Designing a minibinder against a spectrin CH domain

The target is the calponin-homology (CH) domain of human spectrin beta chain, non-erythrocytic 2.

Target sequence: AVQKKTFTKWVNSHLARVTCRVGDLYSDLRDGRNLLRLLEVLSGEILPKPTKGRMRIHCLENVDKALQFLKEQKVHLENMGSHDIVDGNHRLTLGLVWTIILRFQ

Starting binder: SESPIAQKISLVVGLADRAIDVLEDPSMASRQTRRDARRLLERLVRELKRDAGRASGAVRREIRRVVRAAERVIRRLAAADQ

Predicted structure:
């Protein structure tokens, strides 16, 4: 509970700069679009455009774009894949956000 | 909208809570990730100590309480890295 609340606040403090907000960390990162926006804000880089659409394959593609960017930034992604984020896995979603905080805070 | 000090306190509390989970289950993070976590906590604690020097009364006391708790976690992370 503490980690979910804290990490959501941290994410939103950055997403505010692009007028975006995450309400539920575990569900609102599943489509990959908020992840891509967050990483653009944090890095100052232009990331691949999000794939449009709401199907599972579109979410997987967008999360994959985000995870590939993190690998290029030499962030070690422990025991997780795009499907874990798209499925809303609580533990692995928290772990992903934590790793992003460590790299960019 | 929270103040910058409140945001930093919230972040430190959450990161310390995460570090406790990692101390209890080391498979959650590599040695390098644990070092990165410790270094970030150390930096944020230094910033909070500066904030405490400029803060008044109740705000200063709360900052110091959070710093003491975070320092205990930092020491555990350092010990585990041995």
């Amino acid at each position: 509970a503490v980690q979910k609340k804290t990490f959501t606040k941290w994410v939103n403090s950055h997403l505010a700069r692009v007028t975006c907000r995450v309400g539920d960390l575990y569900s609102d990162l599943r489509d990959g679009r908020n992840l891509l926006r967050l990483l653009e804000v944090l890095s100052g880089e232009i990331l691949p455009k999000p794939t449009k659409g709401r199907m599972r394959i579109h979410c997987l593609e967008n999360v994959d774009k985000a995870l590939q960017f993190l690998k290029e930034q030499k962030v070690h992604l422990e025991n997780m894949g795009s499907h874990d984020i798209v499925d809303g896995n609580h533990r692995l979603t928290l772990g992903l956000v934590w790793t992003i905080i460590l790299r960019f805070q | 909208s929270e103040s910058p000090i409140a945001q930093k306190i919230s972040l430190v509390v959450g990161l310390a809570d995460r570090a406790i989970d990692v101390l209890e289950d080391p498979s959650m993070a590599s040695r390098q990730t644990r070092r990165d976590a410790r270094r970030l906590l150390e930096r944020l604690v230094r910033e909070l100590k500066r904030d405490a020097g400029r803060a008044s009364g109740a705000v200063r006391r709360e900052i110091r309480r959070v710093v003491r708790a975070a320092e205990r976690v930092i020491r555990r992370l350092a010990a585990a890295d041995q």

All structures and changes in binding described here are predictions, not measurements.

Variant 1. What do D17S and D36A do to the starting binder, our first baseline? Its D17, in helix 1, lies against target V2 and hydrogen-bonds to Q3; its D36, in helix 2, grazes target L102.

Result: The modelled interaction is essentially unchanged, and the baseline stays. S17 keeps the bond to target Q3 but leaves V2, suggesting that the acidic group is dispensable.

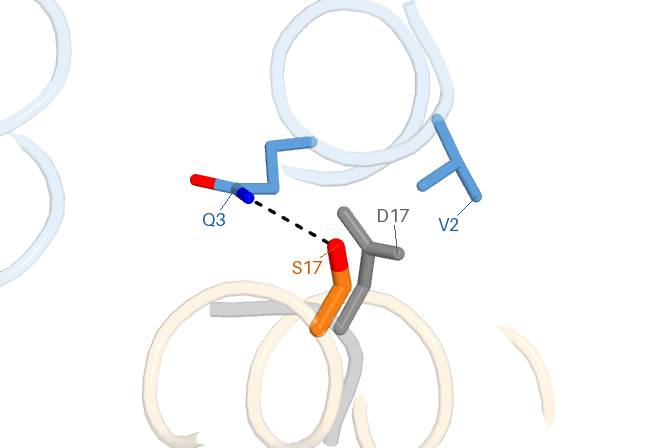
D17S beside target V2 and Q3, with the old side chain gray, the new one orange and target residues blue. Dashes in these pictures mark polar contacts in a single prediction; a bond that most other predictions lack is treated as absent in the text.

Variant 2. What happens with R18H, Q32R and R34P? Binder R18, in helix 1, hydrogen-bonds to target Q3 and rests on W98. Binder Q32 and R34, in helix 2, make no lasting contact.

Result: The modelled interaction gets far weaker, so none is kept. H18 adds contacts with target F7 and L94, while binder R32 brushes target K74 and H76. These contacts do not explain the loss. Proline lacks a backbone hydrogen-bond donor and may disrupt helix 2.

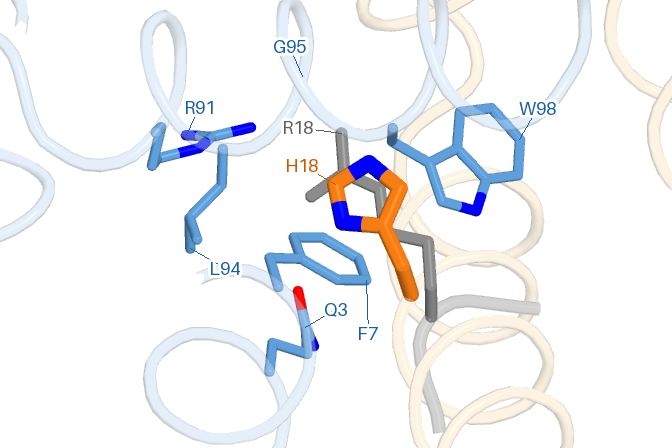
R18H among target Q3, F7, L94 and W98.

Variant 3. How does R18H fare with V66T instead? It again replaces the arginine touching target Q3 and W98, while binder V66, in helix 3, has no steady target partner.

Result: This pair strengthens the modelled interaction and enters the baseline. H18 retains target Q3 and W98 and reaches L94, and binder L15 gains a backbone hydrogen bond to target W98. The compact ring probably fits this largely nonpolar patch better than a long, charged arginine, though V66T may contribute. The loss in variant 2 now points to Q32R or R34P.

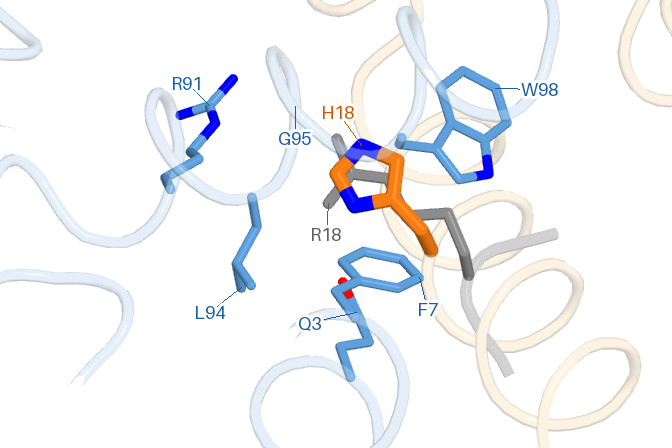
R18H with target Q3, L94, G95 and W98.

Variant 4. What follows from M28L and G57P? Binder M28 sits in a loop against target R91; binder G57, in helix 3, is off the interface.

Result: The modelled interaction gets stronger, and both mutations carry forward. L28 still lies against target R91 and P57 finds no partner, so the contacts offer no explanation. Either mutation might help by reducing flexibility.

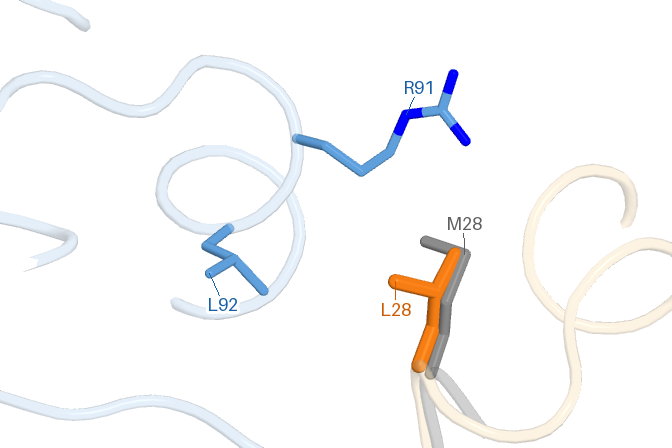
M28L beside target R91 and L92.

Variant 5. What about A16I, D17H and H18R, all in helix 1? A16 has no regular contact, D17 hydrogen-bonds to target Q3, and binder H18 touches target Q3, L94, G95 and W98.

Result: A weaker modelled interaction leaves the baseline in place. H17 contacts target V2 and Q3, but binder R18 gives up target L94, G95 and the Q3 hydrogen bond. Losing the ring at 18 is a likely cause, although it is not tested alone.

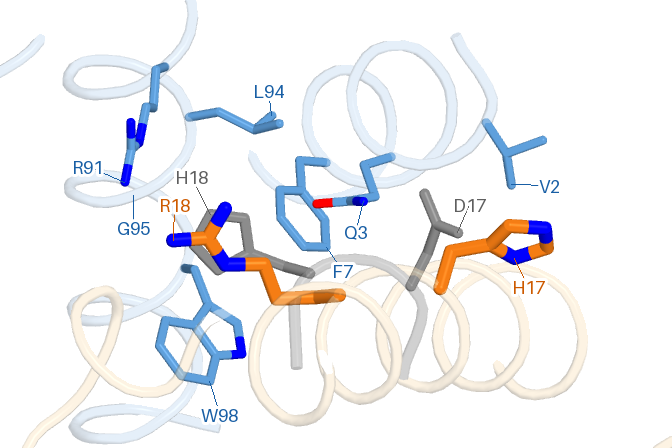
H18R and D17H near target V2, Q3, L94 and W98.

Variant 6. How do D21E and D36A compare with the baseline? D21, in helix 1, hydrogen-bonds to target Q3, and binder D36 only skims target L102.

Result: The modelled interaction weakens, and both are dropped. E21 keeps the bond to target Q3 and adds a salt bridge to R91, while binder A36 settles against target L102. These apparently helpful contacts leave the outcome unexplained.

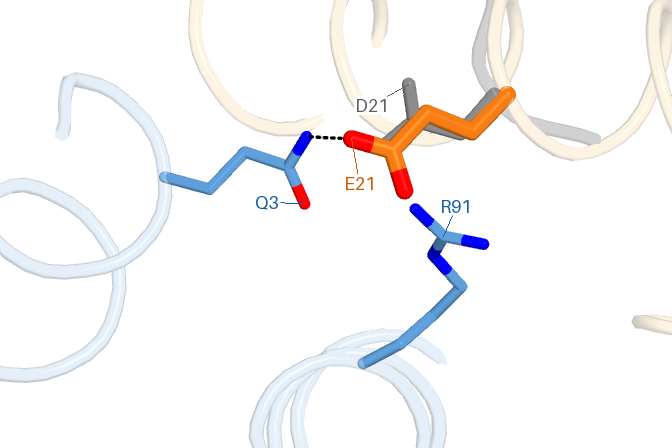
D21E with target Q3 and R91.

Variant 7. What is the effect of L15N, D17H and R43N? In helix 1, L15 rests on target I101 and makes a backbone hydrogen bond to W98, while binder D17 bonds to target Q3. In helix 2, R43 bonds to the backbone of target Q105.

Result: The modelled interaction becomes far weaker, and the baseline stands. The binder cannot be placed reliably, so its new contacts are unknown. Putting polar asparagine against a hydrophobic surface is a plausible cause, but the other mutations may share the blame.

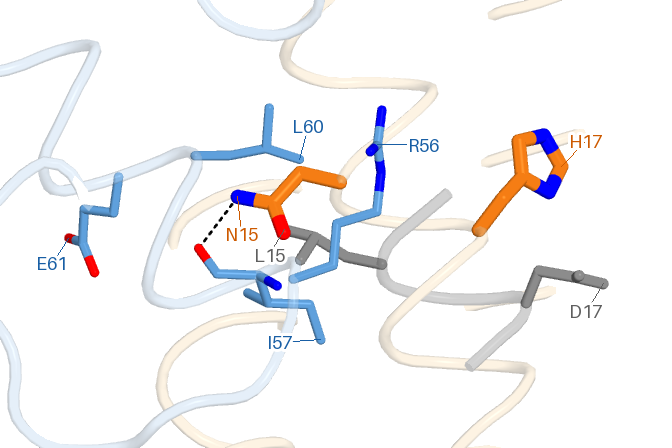
L15N and D17H, with the baseline binder overlaid on the variant's pose and target R56, I57, L60 and E61 drawn.

Variant 8. What do H18T and S30K change? H18 spans target Q3, L94, G95 and W98, and binder loop residue S30 touches target E78.

Result: Neither is kept, because the modelled interaction is much weaker. K30 forms a salt bridge with target E78, but binder T18 reaches only target Q3 and W98. Threonine is probably too small to cover the patch, and its branched side chain is less suited to a helix.

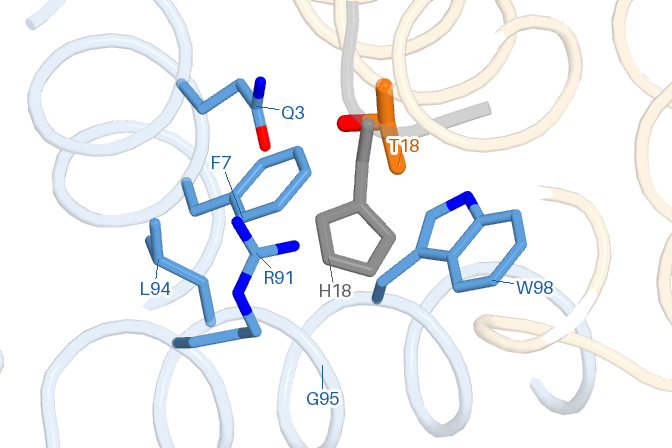
H18T among target Q3, L94, G95 and W98.

Variant 9. What happens when A6D, D17S and D21E come together in helix 1? A6 has no steady contact, while D17 and D21 both hydrogen-bond to target Q3.

Result: The modelled interaction strengthens, making this the baseline. S17 touches target Q3 without a hydrogen bond, E21 keeps its bond, and binder L40 gains contact with target I101. The longer glutamate may serve Q3 better once the neighbouring charge at 17 is gone. Neither D17S nor D21E brings a gain in its earlier pairing, so the combination or A6D may be responsible.

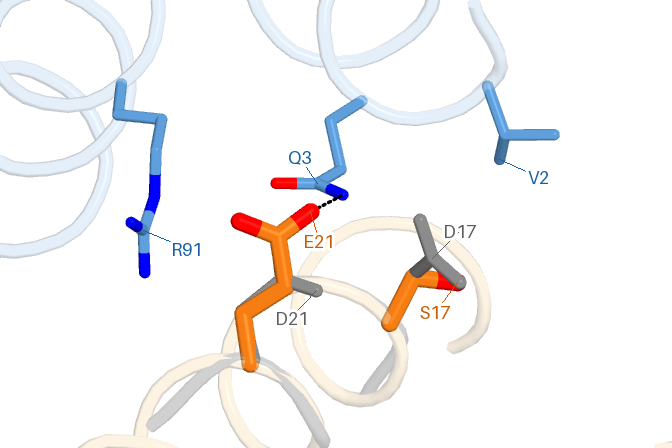
D17S and D21E beside target V2, Q3 and R91.

Variant 10. How does the binder respond to H18Y and A29G? H18 covers target L94, G95 and W98 and bonds to Q3; binder A29, in the loop, grazes target E78 and W98.

Result: The modelled interaction holds about level, so the baseline is retained. Y18 covers the same patch plus target F7, trading the Q3 hydrogen bond for one to the R91 backbone. Binder G29 just brushes target E78. Position 18 seems to accept another aromatic ring.

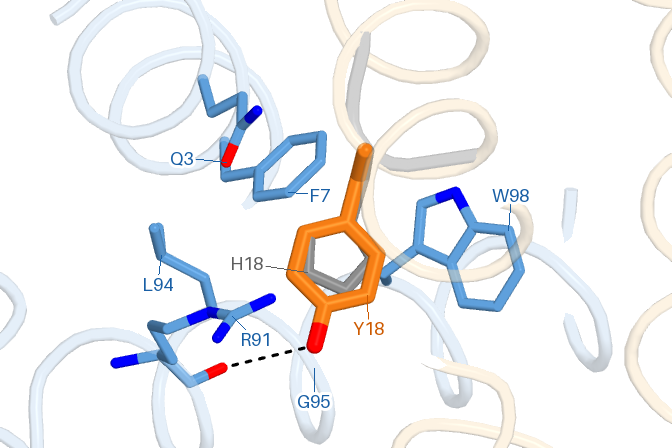
H18Y among target Q3, F7, R91, L94 and W98.

Variant 11. What comes of the loop mutations E2L, D25F and S30H? Binder E2 and D25 form salt bridges with target K9 and R91 respectively, and binder S30 now touches target H76.

Result: There is little change in the modelled interaction, and none is adopted. Both salt bridges go, as do binder S10's hydrogen bonds. However, F25 lies against target R91, binder E21 pairs with that arginine, and binder H30 contacts target H76 and E78. Gains and losses may cancel.

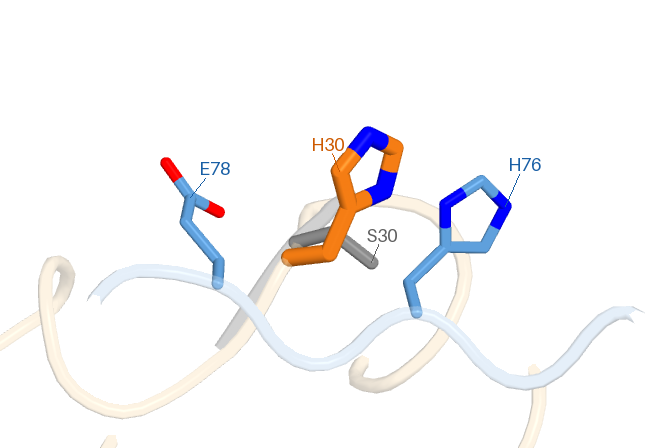
S30H beside target H76 and E78.

Variant 12. What if E21D and L28M restore two starting residues? E21 hydrogen-bonds to target Q3, and binder L28 leans on target R91.

Result: The modelled interaction gets weaker, so E21 and L28 remain. The binder shifts position, with D21 hardly reaching target Q3 and M28 losing steady contact. Glutamate's reach, leucine's shape or both may help seat this end of the binder.

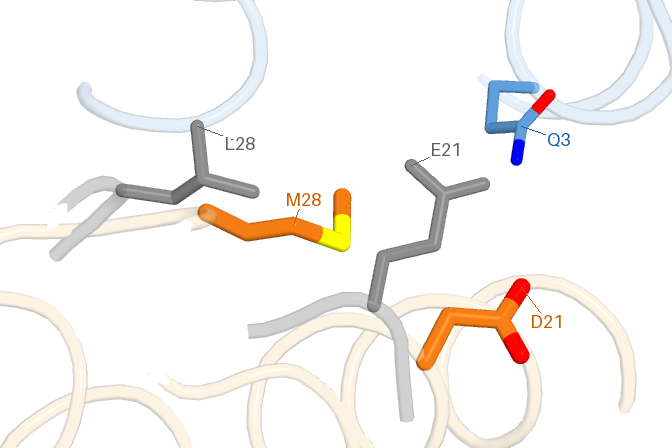
E21D and L28M, with the baseline binder overlaid on the variant's pose and target Q3 drawn.

Variant 13. Where do V12I, E21S and A29G lead? V12, in helix 1, has no lasting contact, E21 bonds to target Q3, and binder A29 skims target E78 and W98.

Result: The modelled interaction is slightly weaker, and the baseline is unchanged. S21 loses the hydrogen bond to target Q3, and binder T33 no longer rests on target W98. Serine may be too short at 21, consistent with variant 12.

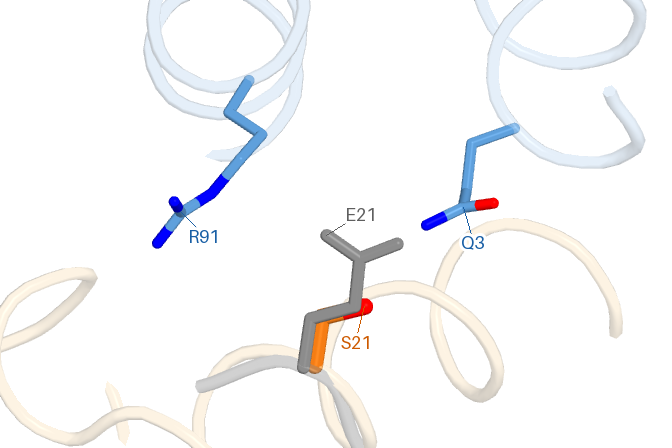
E21S with target Q3 and R91.

Variant 14. How do S10D and H18R perform? S10, in helix 1, hydrogen-bonds to target T6 and K9, and binder H18 sits against target Q3, L94, G95 and W98.

Result: Together they weaken the modelled interaction and are discarded. D10 gains a salt bridge with target K9 but loses T6. Binder R18 again misses target L94 and G95, and binder L11 and L15 come away from target I101. The new charge pair probably cannot repay the lost packing.

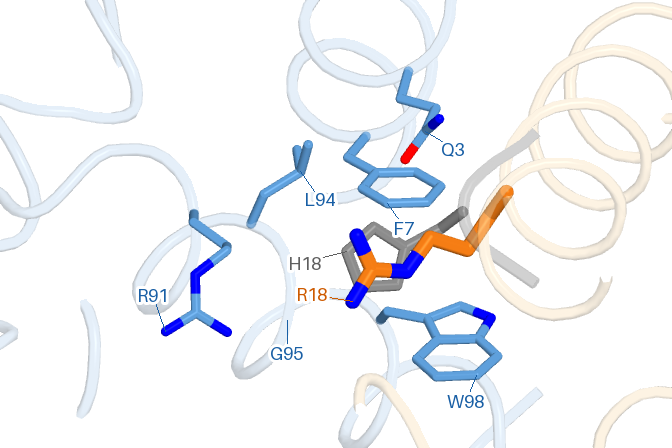
H18R among target Q3, L94, G95 and W98.

The best design is variant 9, whose modelled interaction is far stronger than the starting binder's. It carries A6D, D17S, R18H, D21E, M28L, G57P and V66T.

Final binder: SESPIDQKISLVVGLASHAIEVLEDPSLASRQTRRDARRLLERLVRELKRDAGRASPAVRREIRRTVRAAERVIRRLAAADQ

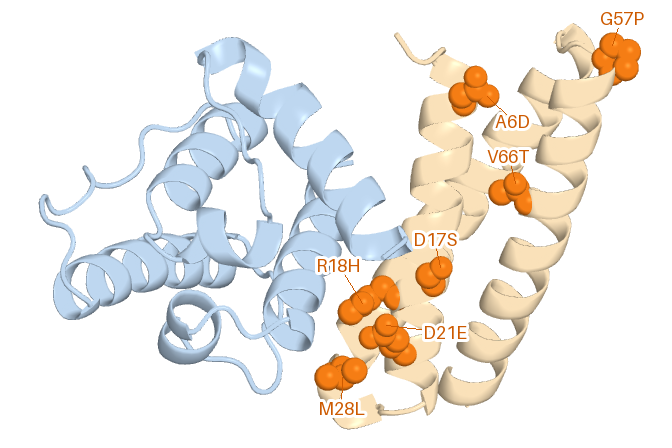
The final complex, with the target pale blue, the binder pale orange and side chains that differ from the start as orange spheres.

The predictions favor a binder that covers the target's nonpolar surface around L94, W98, I101 and L102. Hydrophobic binder residues L11, L15, V22, A37 and L40 supply much of that cover, together with a ring at 18, either histidine or tyrosine. Around them, the favored design uses serine at 10 to bond with target T6 and K9, glutamate at 21 to reach target Q3, leucine at 28 against target R91, and arginine at 43 for the backbone of target Q105. A small serine suffices at 17.

Because the mutations come in groups, the cautions are inferences: avoid arginine or threonine at binder position 18, a polar residue at 15, a shorter side chain at 21 and proline within helix 2. An added salt bridge is no assurance of stronger predicted binding, especially when packing around target W98 is lost.